The target is a T9SS type A sorting domain-containing protein from Zobellia galactanivorans, possibly just one domain of it. The site spans several strands and adjoining loops, including the N-terminal segment, and mixes hydrophobic and basic side chains. All structures and outcomes here were computed, and none was measured experimentally.

Target sequence: MEAHPILGRDIYPNPVLDGILYLEGIDADTKNISIYSMMGYRVKSWVPDTSTKTPSIDLGQLDTGTYIMVIESNKRKIIKMIYKV

Starting nanobody: QVQLVESGGGSVQAGGSLRLSCAASGYISSNIIFGWFRQAPGKEREGVAALFARGGATYYADSVKGRFTVSLDNAKNTVYLQMNSLKPEDTALYYCAAVQVDTETDSPPFLYDYWGQGTQVTVSA

Here is the predicted structure of the unmutated complex.
């Protein structure tokens, strides 16, 4: 299977400055969102509230660093790099 | 469709050095993260080092910082893991892995999508 670039989906702020990340434009059928460390450990996982236009997540407990966010819907996953300050 | 082939494993005495190579082929964008993982017998697989191809940022497990260096040769699409000051506890099967970021796919939900077959590193006392 081939990966396709994604444009126009907004996850902000990136870098995450105050621990809160906003998820604009995620699909209504999103089943799960996970945050992984660069070493492959899943450090957070949740089901977003897709009834709002811009759900948010508190990443205040994560150490400063680079992480990978995986957003999963039916047959698709979206993979985004995030930086938490 | 990324294929990864590791090489460079072998046996070395403690204090020695080895360099692992991971040749990557297929469709490769600059938005790719390469990771090195290892698994010792009876232990869970653990992350060792990672490199984001765009910009060259590198990341290391605490247990290998200062001893291991990950790098990328863009012309050859080959990722290296230089391992210095090796210890017996570094003995493991080492895997190269990759994931493309800022993408969408229909693959299973595991983070790193592409994996090599592994190369053995054995460090004797």
């Amino acid at each position: 299977m081939e990966a396709h670039p994604i444009l126009g989906r907004d996850i902000y702020p990136n870098p995450v400055l105050d621990g809160i990340l906003y998820l604009e434009g995620i699909d209504a059928d999103t089943k799960n969102i996970s945050i992984y460390s660069m070493m492959g450990y899943r450090v957070k996982s949740w089901v977003p509230d897709t009834s709002t236009k811009t759900p948010s997540i508190d990443l205040g407990q994560l150490d400063t660093g680079t992480y990978i966010m995986v957003i999963e819907s039916n047959k698709r996953k979206i993979i985004k790099m995030i930086y938490k300050v | 469709q990324v294929q990864l082939v590791e090489s460079g494993g072998g046996s070395v005495q403690a204090g020695g050095s080895l360099r692992l190579s991971c040749a990557a082929s297929g469709y490769i964008s600059s938005n790719i993260i390469f990771g090195w993982f290892r698994q010792a017998p009876g232990k869970e697989r653990e992350g060792v080092a990672a490199l984001f191809a765009r910009g060259g940022a590198t990341y290391y497990a605490d247990s290998v910082k200062g001893r291991f260096t990950v790098s990328l040769d863009n012309a050859k699409n080959t990722v290296y893991l230089q391992m210095n000051s090796l210890k017996p506890e570094d003995t493991a099967l080492y895997y190269c892995a990759a994931v493309q970021v800022d993408t969408e796919t229909d693959s299973p939900p595991f983070l790193y999508d592409y994996w090599g077959q592994g190369t053995q590193v054995t460090v004797s006392a």

Numbering runs sequentially along each chain, not by an antibody scheme. Mutations are always in the nanobody, and each variant was compared with the baseline, the best design up to that point.

## Variant 1: positions 110 and 111

Phe110Trp and Leu111Phe, both in CDR3, left predicted affinity about level. Trp110 kept the backbone hydrogen bond to target Lys77, which needs no particular side chain. Phe111 lay against target Tyr36 and Ile68 as leucine had, and also reached Gly40. The extra bulk fitted without evident benefit, and the starting design remained the baseline.

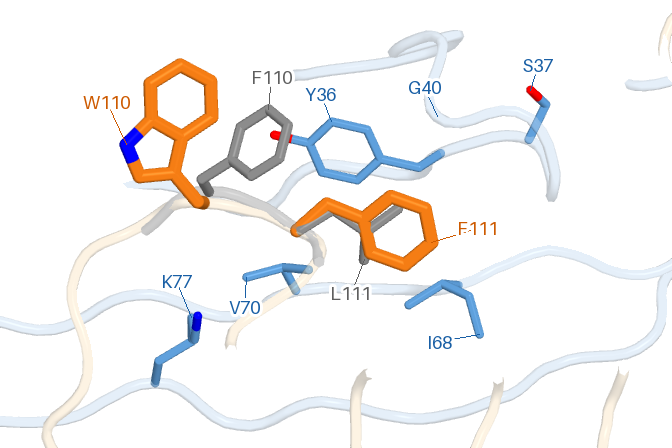
Phe110Trp and Leu111Phe near target Tyr36, Ile68 and Lys77, with old side chains gray, new ones orange and target residues blue. In every panel, a dashed line is a polar contact in that particular model; the discussion ignores those that don't recur across predictions.

## Variant 2: positions 109 and 113

Pro109Glu with Asp113Glu in CDR3 gave a poorer predicted binder. Pro109 had only grazed the target, and Glu109 found no lasting partner. Glu113 lost aspartate's salt bridge to target Lys77 despite keeping the charge, so side-chain length may matter there. The backbone bond from nanobody Phe110 to that lysine also disappeared.

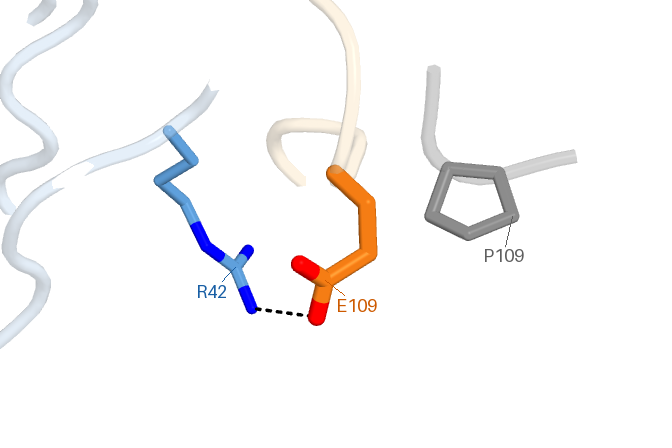
Pro109Glu near target Arg42, with the old binder laid onto the new pose.

## Variant 3: positions 33, 103, 112 and 113

Ile33Leu in CDR1, with Thr103Ser, Tyr112Phe and Asp113Phe in CDR3, was a predicted loss. Leu33 kept target Met38 but let go of Ile68 and Met81. Ser103 held its backbone bond to target Ile79 while losing threonine's packing against Ala3 and His4. Phe112 could not hydrogen-bond to the target's Met38 backbone, nor Phe113 form the Lys77 salt bridge. Any of these could have contributed.

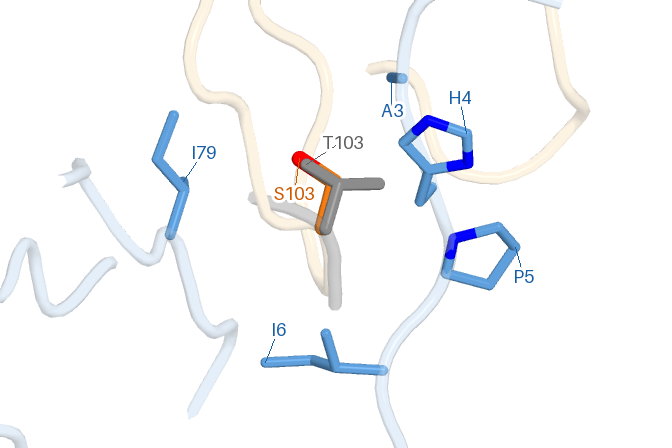
Thr103Ser beside target Ala3, His4 and Ile79.

## Variant 4: positions 52 and 108

With Phe52Tyr in CDR2 and Pro108Gly in CDR3, the modelled interaction got stronger. Tyr52 still rested on target Met81, and Gly108 retained the backbone bond to Lys77. Elsewhere, nanobody Gln1 bonded to the backbone of target Met1, and nanobody Glu104 settled against target Ile78. Glycine may have let the loop relax, but neither mutation was tested alone. Both entered the baseline.

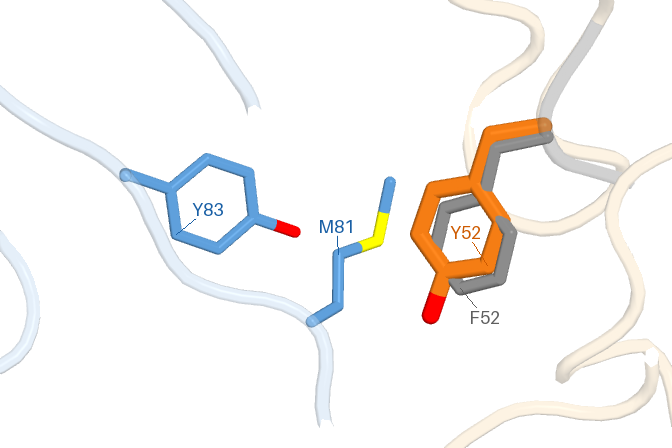
Phe52Tyr beside target Met81 and Tyr83.

## Variant 5: positions 102 and 104

Predicted affinity fell sharply with Asp102Val and Glu104Asp in CDR3. Asp102 had made backbone bonds with target Ile6 and Ile79 and a salt bridge with Lys80. Glu104 had paired with the target's His4 backbone and Arg76 side chain. All this vanished as the nanobody moved, leaving Val102 merely brushing target Lys77. This stretch of CDR3 probably set the binding orientation.

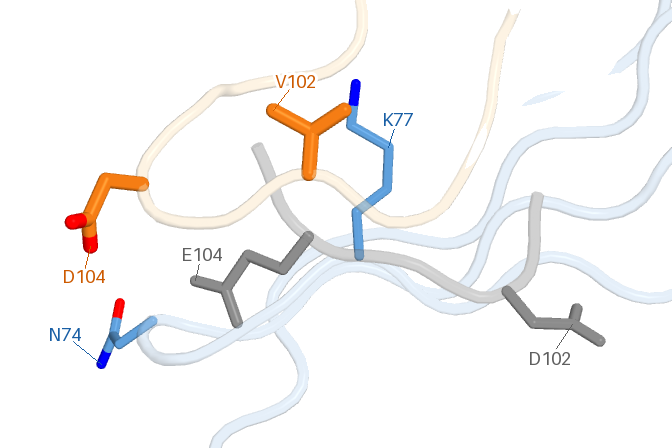
Asp102Val and Glu104Asp with target Asn74 and Lys77, the old binder laid onto the new pose.

## Variant 6: positions 102 and 103

Asp102Asn and Thr103Ser made no clear difference to predicted binding, and the baseline stood. Asn102 gave up the salt bridge to target Lys80 but kept the backbone pairing and added a hydrogen bond to the backbone of Met81. Ser103 again shed its packing on target Ala3 and His4 while holding Ile79. Preserving the main-chain bonds seemed to matter more than the charge at 102.

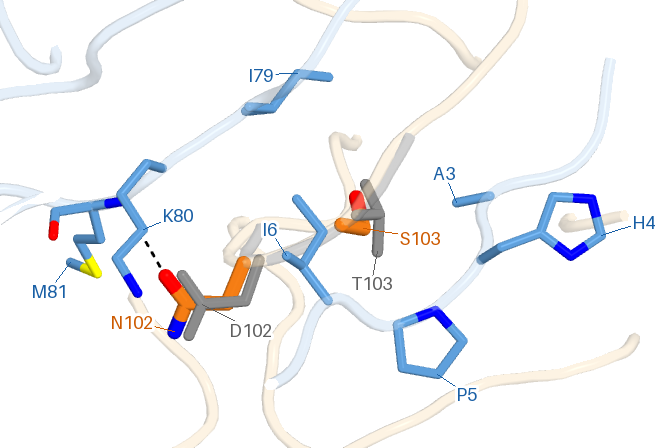
Asp102Asn and Thr103Ser among target Ala3, His4, Ile79, Lys80 and Met81.

## Variant 7: positions 33 and 113

The variant carrying Ile33Tyr and Asp113Ser was predicted to bind worse. Tyr33 stayed on target Met38 and Met81 but traded Ile68 for Thr66. Ser113 lost both the salt bridge to target Lys77 and a contact with Met1. The missing charge pair was a plausible cause, though the larger ring at 33 may have shared the blame.

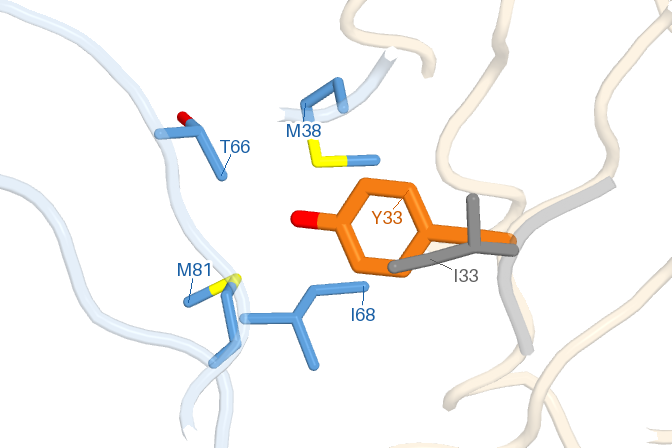
Ile33Tyr among target Met38, Thr66, Ile68 and Met81.

## Variant 8: positions 99, 102, 110 and 112

Val99Ile, Asp102Asn, Phe110Asp and Tyr112Phe, all in CDR3, produced a predicted gain and were carried forward. Ile99 offered a larger hydrophobic group to the same target residue, Ile79. Asn102 kept its backbone bond to target Ile79 and gained the Met81 backbone, but lost Ile6 and Lys80. Asp110 preserved the backbone bond to target Lys77, while Phe112 dropped the bond to Met38. The contacts did not explain the gain; fuller packing at 99 or extra negative charge near a basic surface were possibilities.

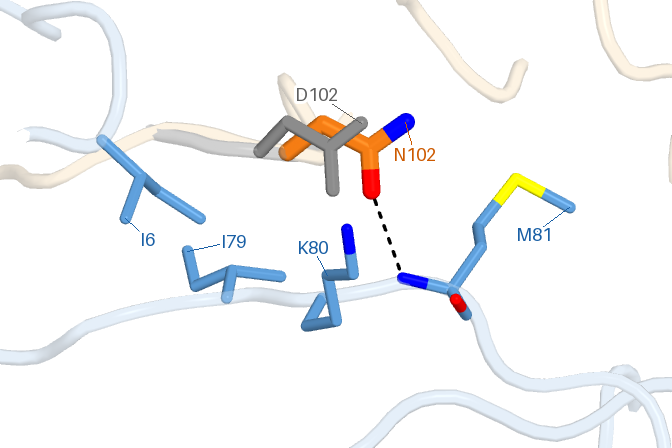
Asp102Asn beside target Ile6, Ile79, Lys80 and Met81.

## Variant 9: positions 101 and 110

Val101Ser and Asp110Gly in CDR3 made a much poorer predicted binder. Valine had bridged target Ile79 and Met81, whereas the smaller, polar serine reached only Met81. Neighbouring Asn102 switched from the target's Met81 backbone to Lys80. Gly110 still bonded to target Lys77, which pointed toward lost hydrophobic packing at 101, although removing the charge at 110 may also have cost something.

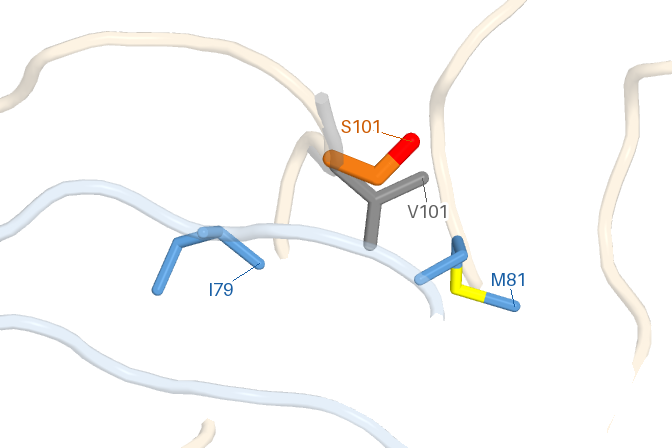
Val101Ser beside target Ile79 and Met81.

## Variant 10: positions 99 and 103

The modelled interaction weakened with Ile99Leu and Thr103Pro. Leu99 met target Ile68 instead of Ile79. Pro103 lost threonine's links to target Ala3, His4 and Ile79, and the nanobody repositioned, also breaking the bond from its Asn102 to target Ile79. Proline has no backbone NH to donate, so it probably disrupted this strand-like pairing.

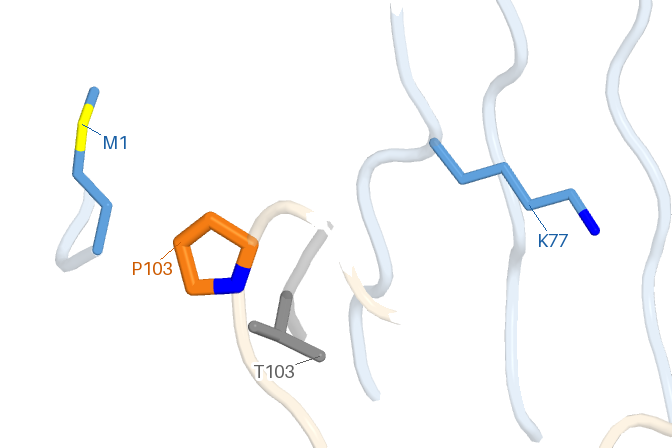
Thr103Pro with target Met1 and Lys77, the old binder laid onto the new pose.

## Variant 11: positions 52 and 99

Tyr52Arg with Ile99Leu lowered predicted affinity. Arg52 still leaned on target Met81, and Leu99 touched both Ile68 and Ile79, while nanobody Thr105 came away from target Lys77. These modest changes offered no clear explanation. A flexible, charged arginine may have covered methionine less well than an aromatic ring.

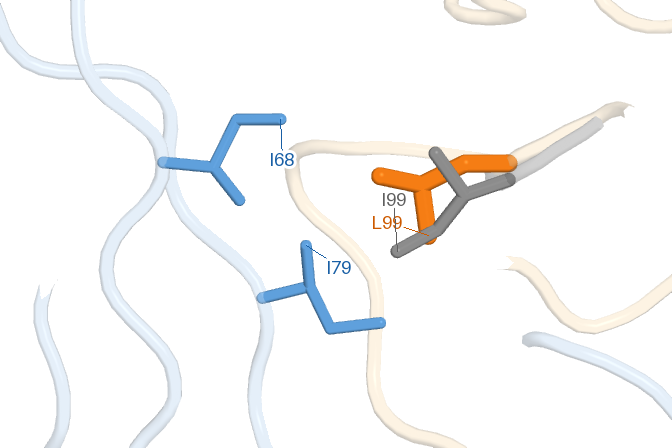
Ile99Leu beside target Ile68 and Ile79.

## Variant 12: positions 33, 101, 108 and 111

Together, Ile33Leu, Val101Ile, Gly108Glu and Leu111Pro were predicted to bind worse. Leu33 retained isoleucine's partners this time, and Glu108 made a backbone bond to target Lys77, which glycine had only skimmed in this baseline. However, Ile101 exchanged target Ile79 for Lys80, and Pro111 kept Tyr36 but lost Ile68. Thinner coverage of the two target isoleucines was a plausible cost.

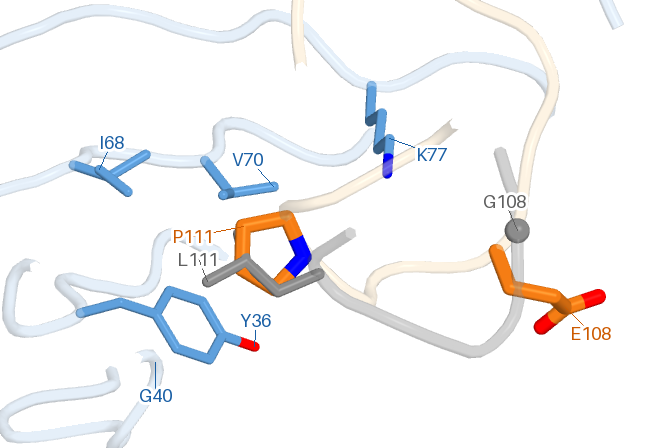
Gly108Glu and Leu111Pro near target Tyr36, Ile68 and Lys77.

## Variant 13: positions 52 and 107

Tyr52Arg and the CDR3 mutation Ser107Pro brought a predicted loss. Arg52 stayed on target Met81 and added a hydrogen bond to Tyr83. Ser107 had bonded to the backbone of target Lys75 and Arg76, whereas proline simply rested against them. Nanobody Glu104 also lost its salt bridge to target Arg9. This variant alone could not separate the two mutations' effects.

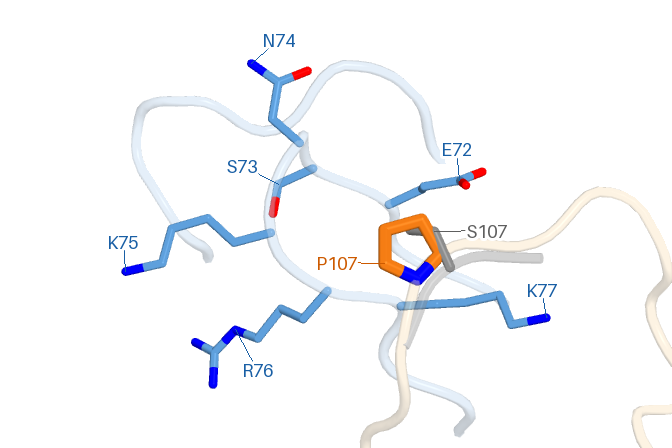
Ser107Pro beside target Lys75 and Arg76.

## Variant 14: positions 52, 59, 102 and 114

A large predicted loss followed Tyr52Gly and Tyr59Val in CDR2 with Asn102Thr and Tyr114Phe in CDR3. Gly52 had no side chain to cover target Met81, and Val59 kept Met38 but exchanged Thr66 for Met39. Thr102 disengaged, as did the already marginal residue 114. The nanobody moved, and its residues 103 and 104 lost backbone bonds to target Ile79 and His4. Weakening CDR2 packing and CDR3 pairing together probably unseated it.

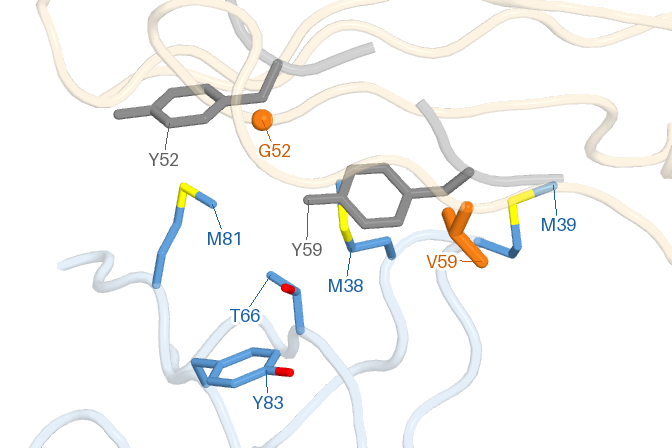
Tyr52Gly and Tyr59Val near target Met38, Thr66 and Met81.

## Variant 15: positions 103 and 107

Predicted affinity held roughly steady with Thr103Ser and Ser107Pro, so the baseline was unchanged. Ser103 kept the backbone bond to target Ile79 but lost Ala3 and His4. Pro107 again replaced hydrogen bonds to target Lys75 and Arg76 with packing. Its apparent harmlessness here suggested that Arg52 had been the main liability in variant 13.

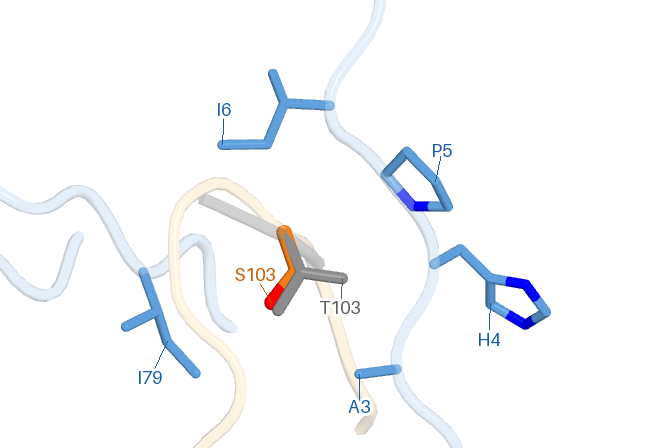
Thr103Ser near target Ala3, His4 and Ile79.

## Variant 16: positions 52, 102, 103 and 104

Tyr52Arg, Asn102Leu, Thr103Ser and Glu104Lys were predicted to bind far worse. No reliable binding arrangement emerged, so new contacts could not be read. Glu104 had formed salt bridges with target Arg9 and Arg76, which would be expected to repel lysine. Leu102 also lacked a polar group for the target's Met81 backbone, and the aromatic ring at 52 was gone.

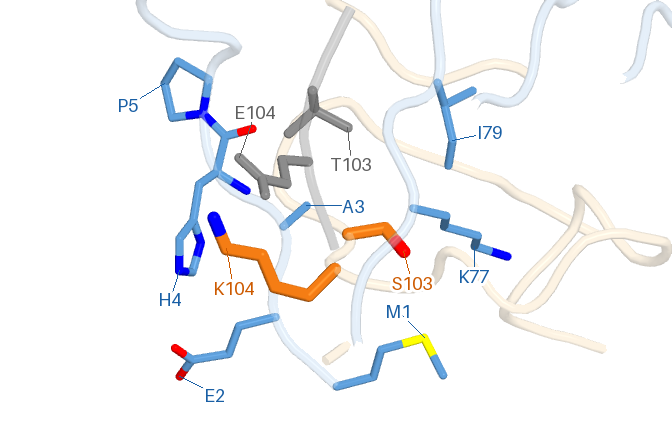
Thr103Ser and Glu104Lys near target Ala3, His4 and Lys77, with the variant laid onto the earlier design's pose.

## Variant 17: positions 52, 99, 102 and 111

With Tyr52Pro, Ile99Leu, Asn102Asp and Leu111Gln, the modelled interaction became much weaker. Pro52 left target Met81 for Met38, Leu99 touched Ile68 and Ile79, and polar Gln111 kept Tyr36 but lost Ile68. Asp102 restored the salt bridge to target Lys80 while keeping the bonds to Ile79 and Met81. The hydrophobic contacts lost at 52 and 111 probably outweighed it.

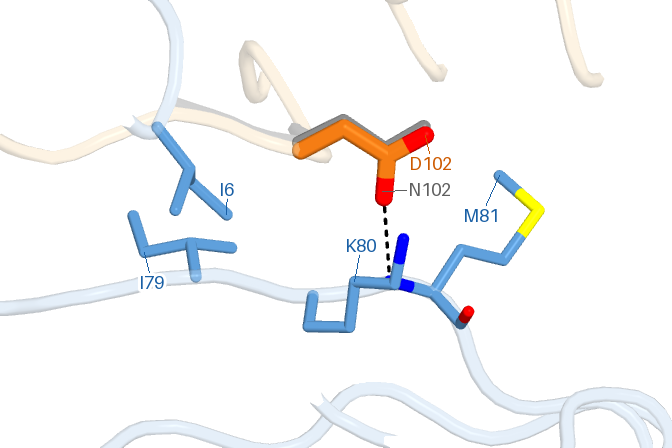
Asn102Asp beside target Ile79, Lys80 and Met81.

## Variant 18: positions 33 and 102

Ile33Val and Asn102Asp yielded a better predicted binder, and both were kept. The shorter Val33 held target Met38 and Met81 while releasing Ile68. Asp102 again combined the Lys80 salt bridge with bonds to the target's Ile79 and Met81 backbone. Nanobody Thr103 gained packing against target Ile79, though Asp110 lost its bond to Lys77. The restored charge pair may have helped, but its effect was not separated from that of Val33.

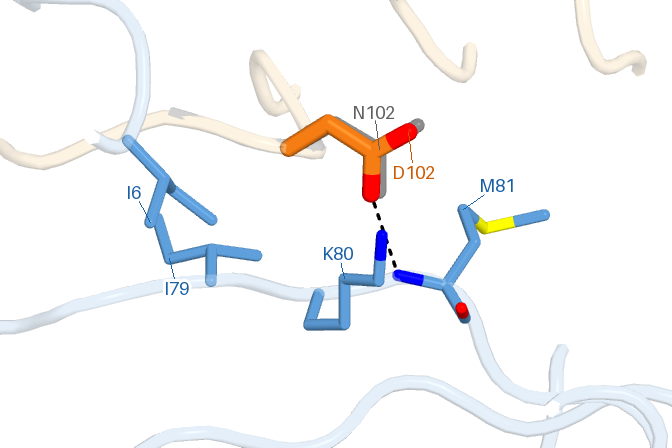
Asn102Asp with target Ile6, Ile79, Lys80 and Met81.

## What the predictions favor

Variant 18 was the best design overall, with a confidently modelled interface and far stronger predicted binding than the start. It carried Ile33Val, Phe52Tyr, Val99Ile, Pro108Gly, Phe110Asp and Tyr112Phe, with position 102 back at its original aspartate.

Final nanobody: QVQLVESGGGSVQAGGSLRLSCAASGYISSNIVFGWFRQAPGKEREGVAALYARGGATYYADSVKGRFTVSLDNAKNTVYLQMNSLKPEDTALYYCAAIQVDTETDSGPDLFDYWGQGTQVTVSA

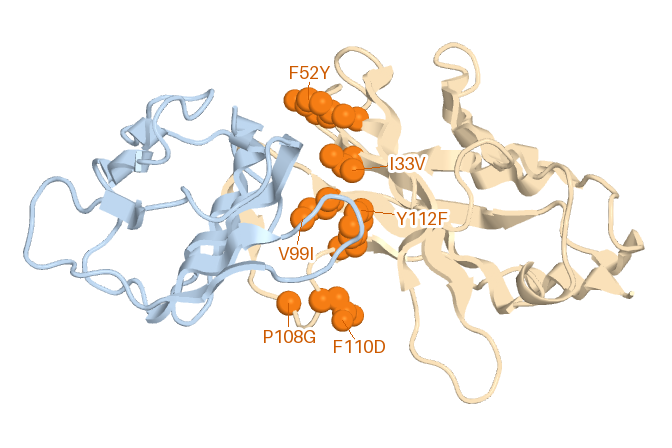
The final complex, with the target pale blue, the binder pale orange and side chains that differ from the start as orange spheres.

The predictions favored a CDR3 whose residues 102 to 105 paired backbone to backbone with target Ile79, Lys77 and His4. That stretch worked with aspartate or asparagine at 102 and threonine or serine at 103. Acidic side chains suited the basic rim: Asp102 for target Lys80, Glu104 for Arg9 and Arg76, and Asp113 for Lys77.

The target's hydrophobic patch called for valine or isoleucine at 33 and 99, valine at 101, and an aromatic ring at 52 over target Met81. Tyr59 covered target Met38 and Thr66, and leucine or phenylalanine at 111 covered Tyr36 and Ile68. Positions 107, 110 and 112 appeared more forgiving.

Because mutations always came in groups, the warnings remain inferences. The predictions argued against proline at 103, valine, threonine or leucine at 102, leucine at 99, non-aromatic residues at 52, polar residues at 101 or 111, and replacing Glu104 or Asp113, even with the other acidic residue.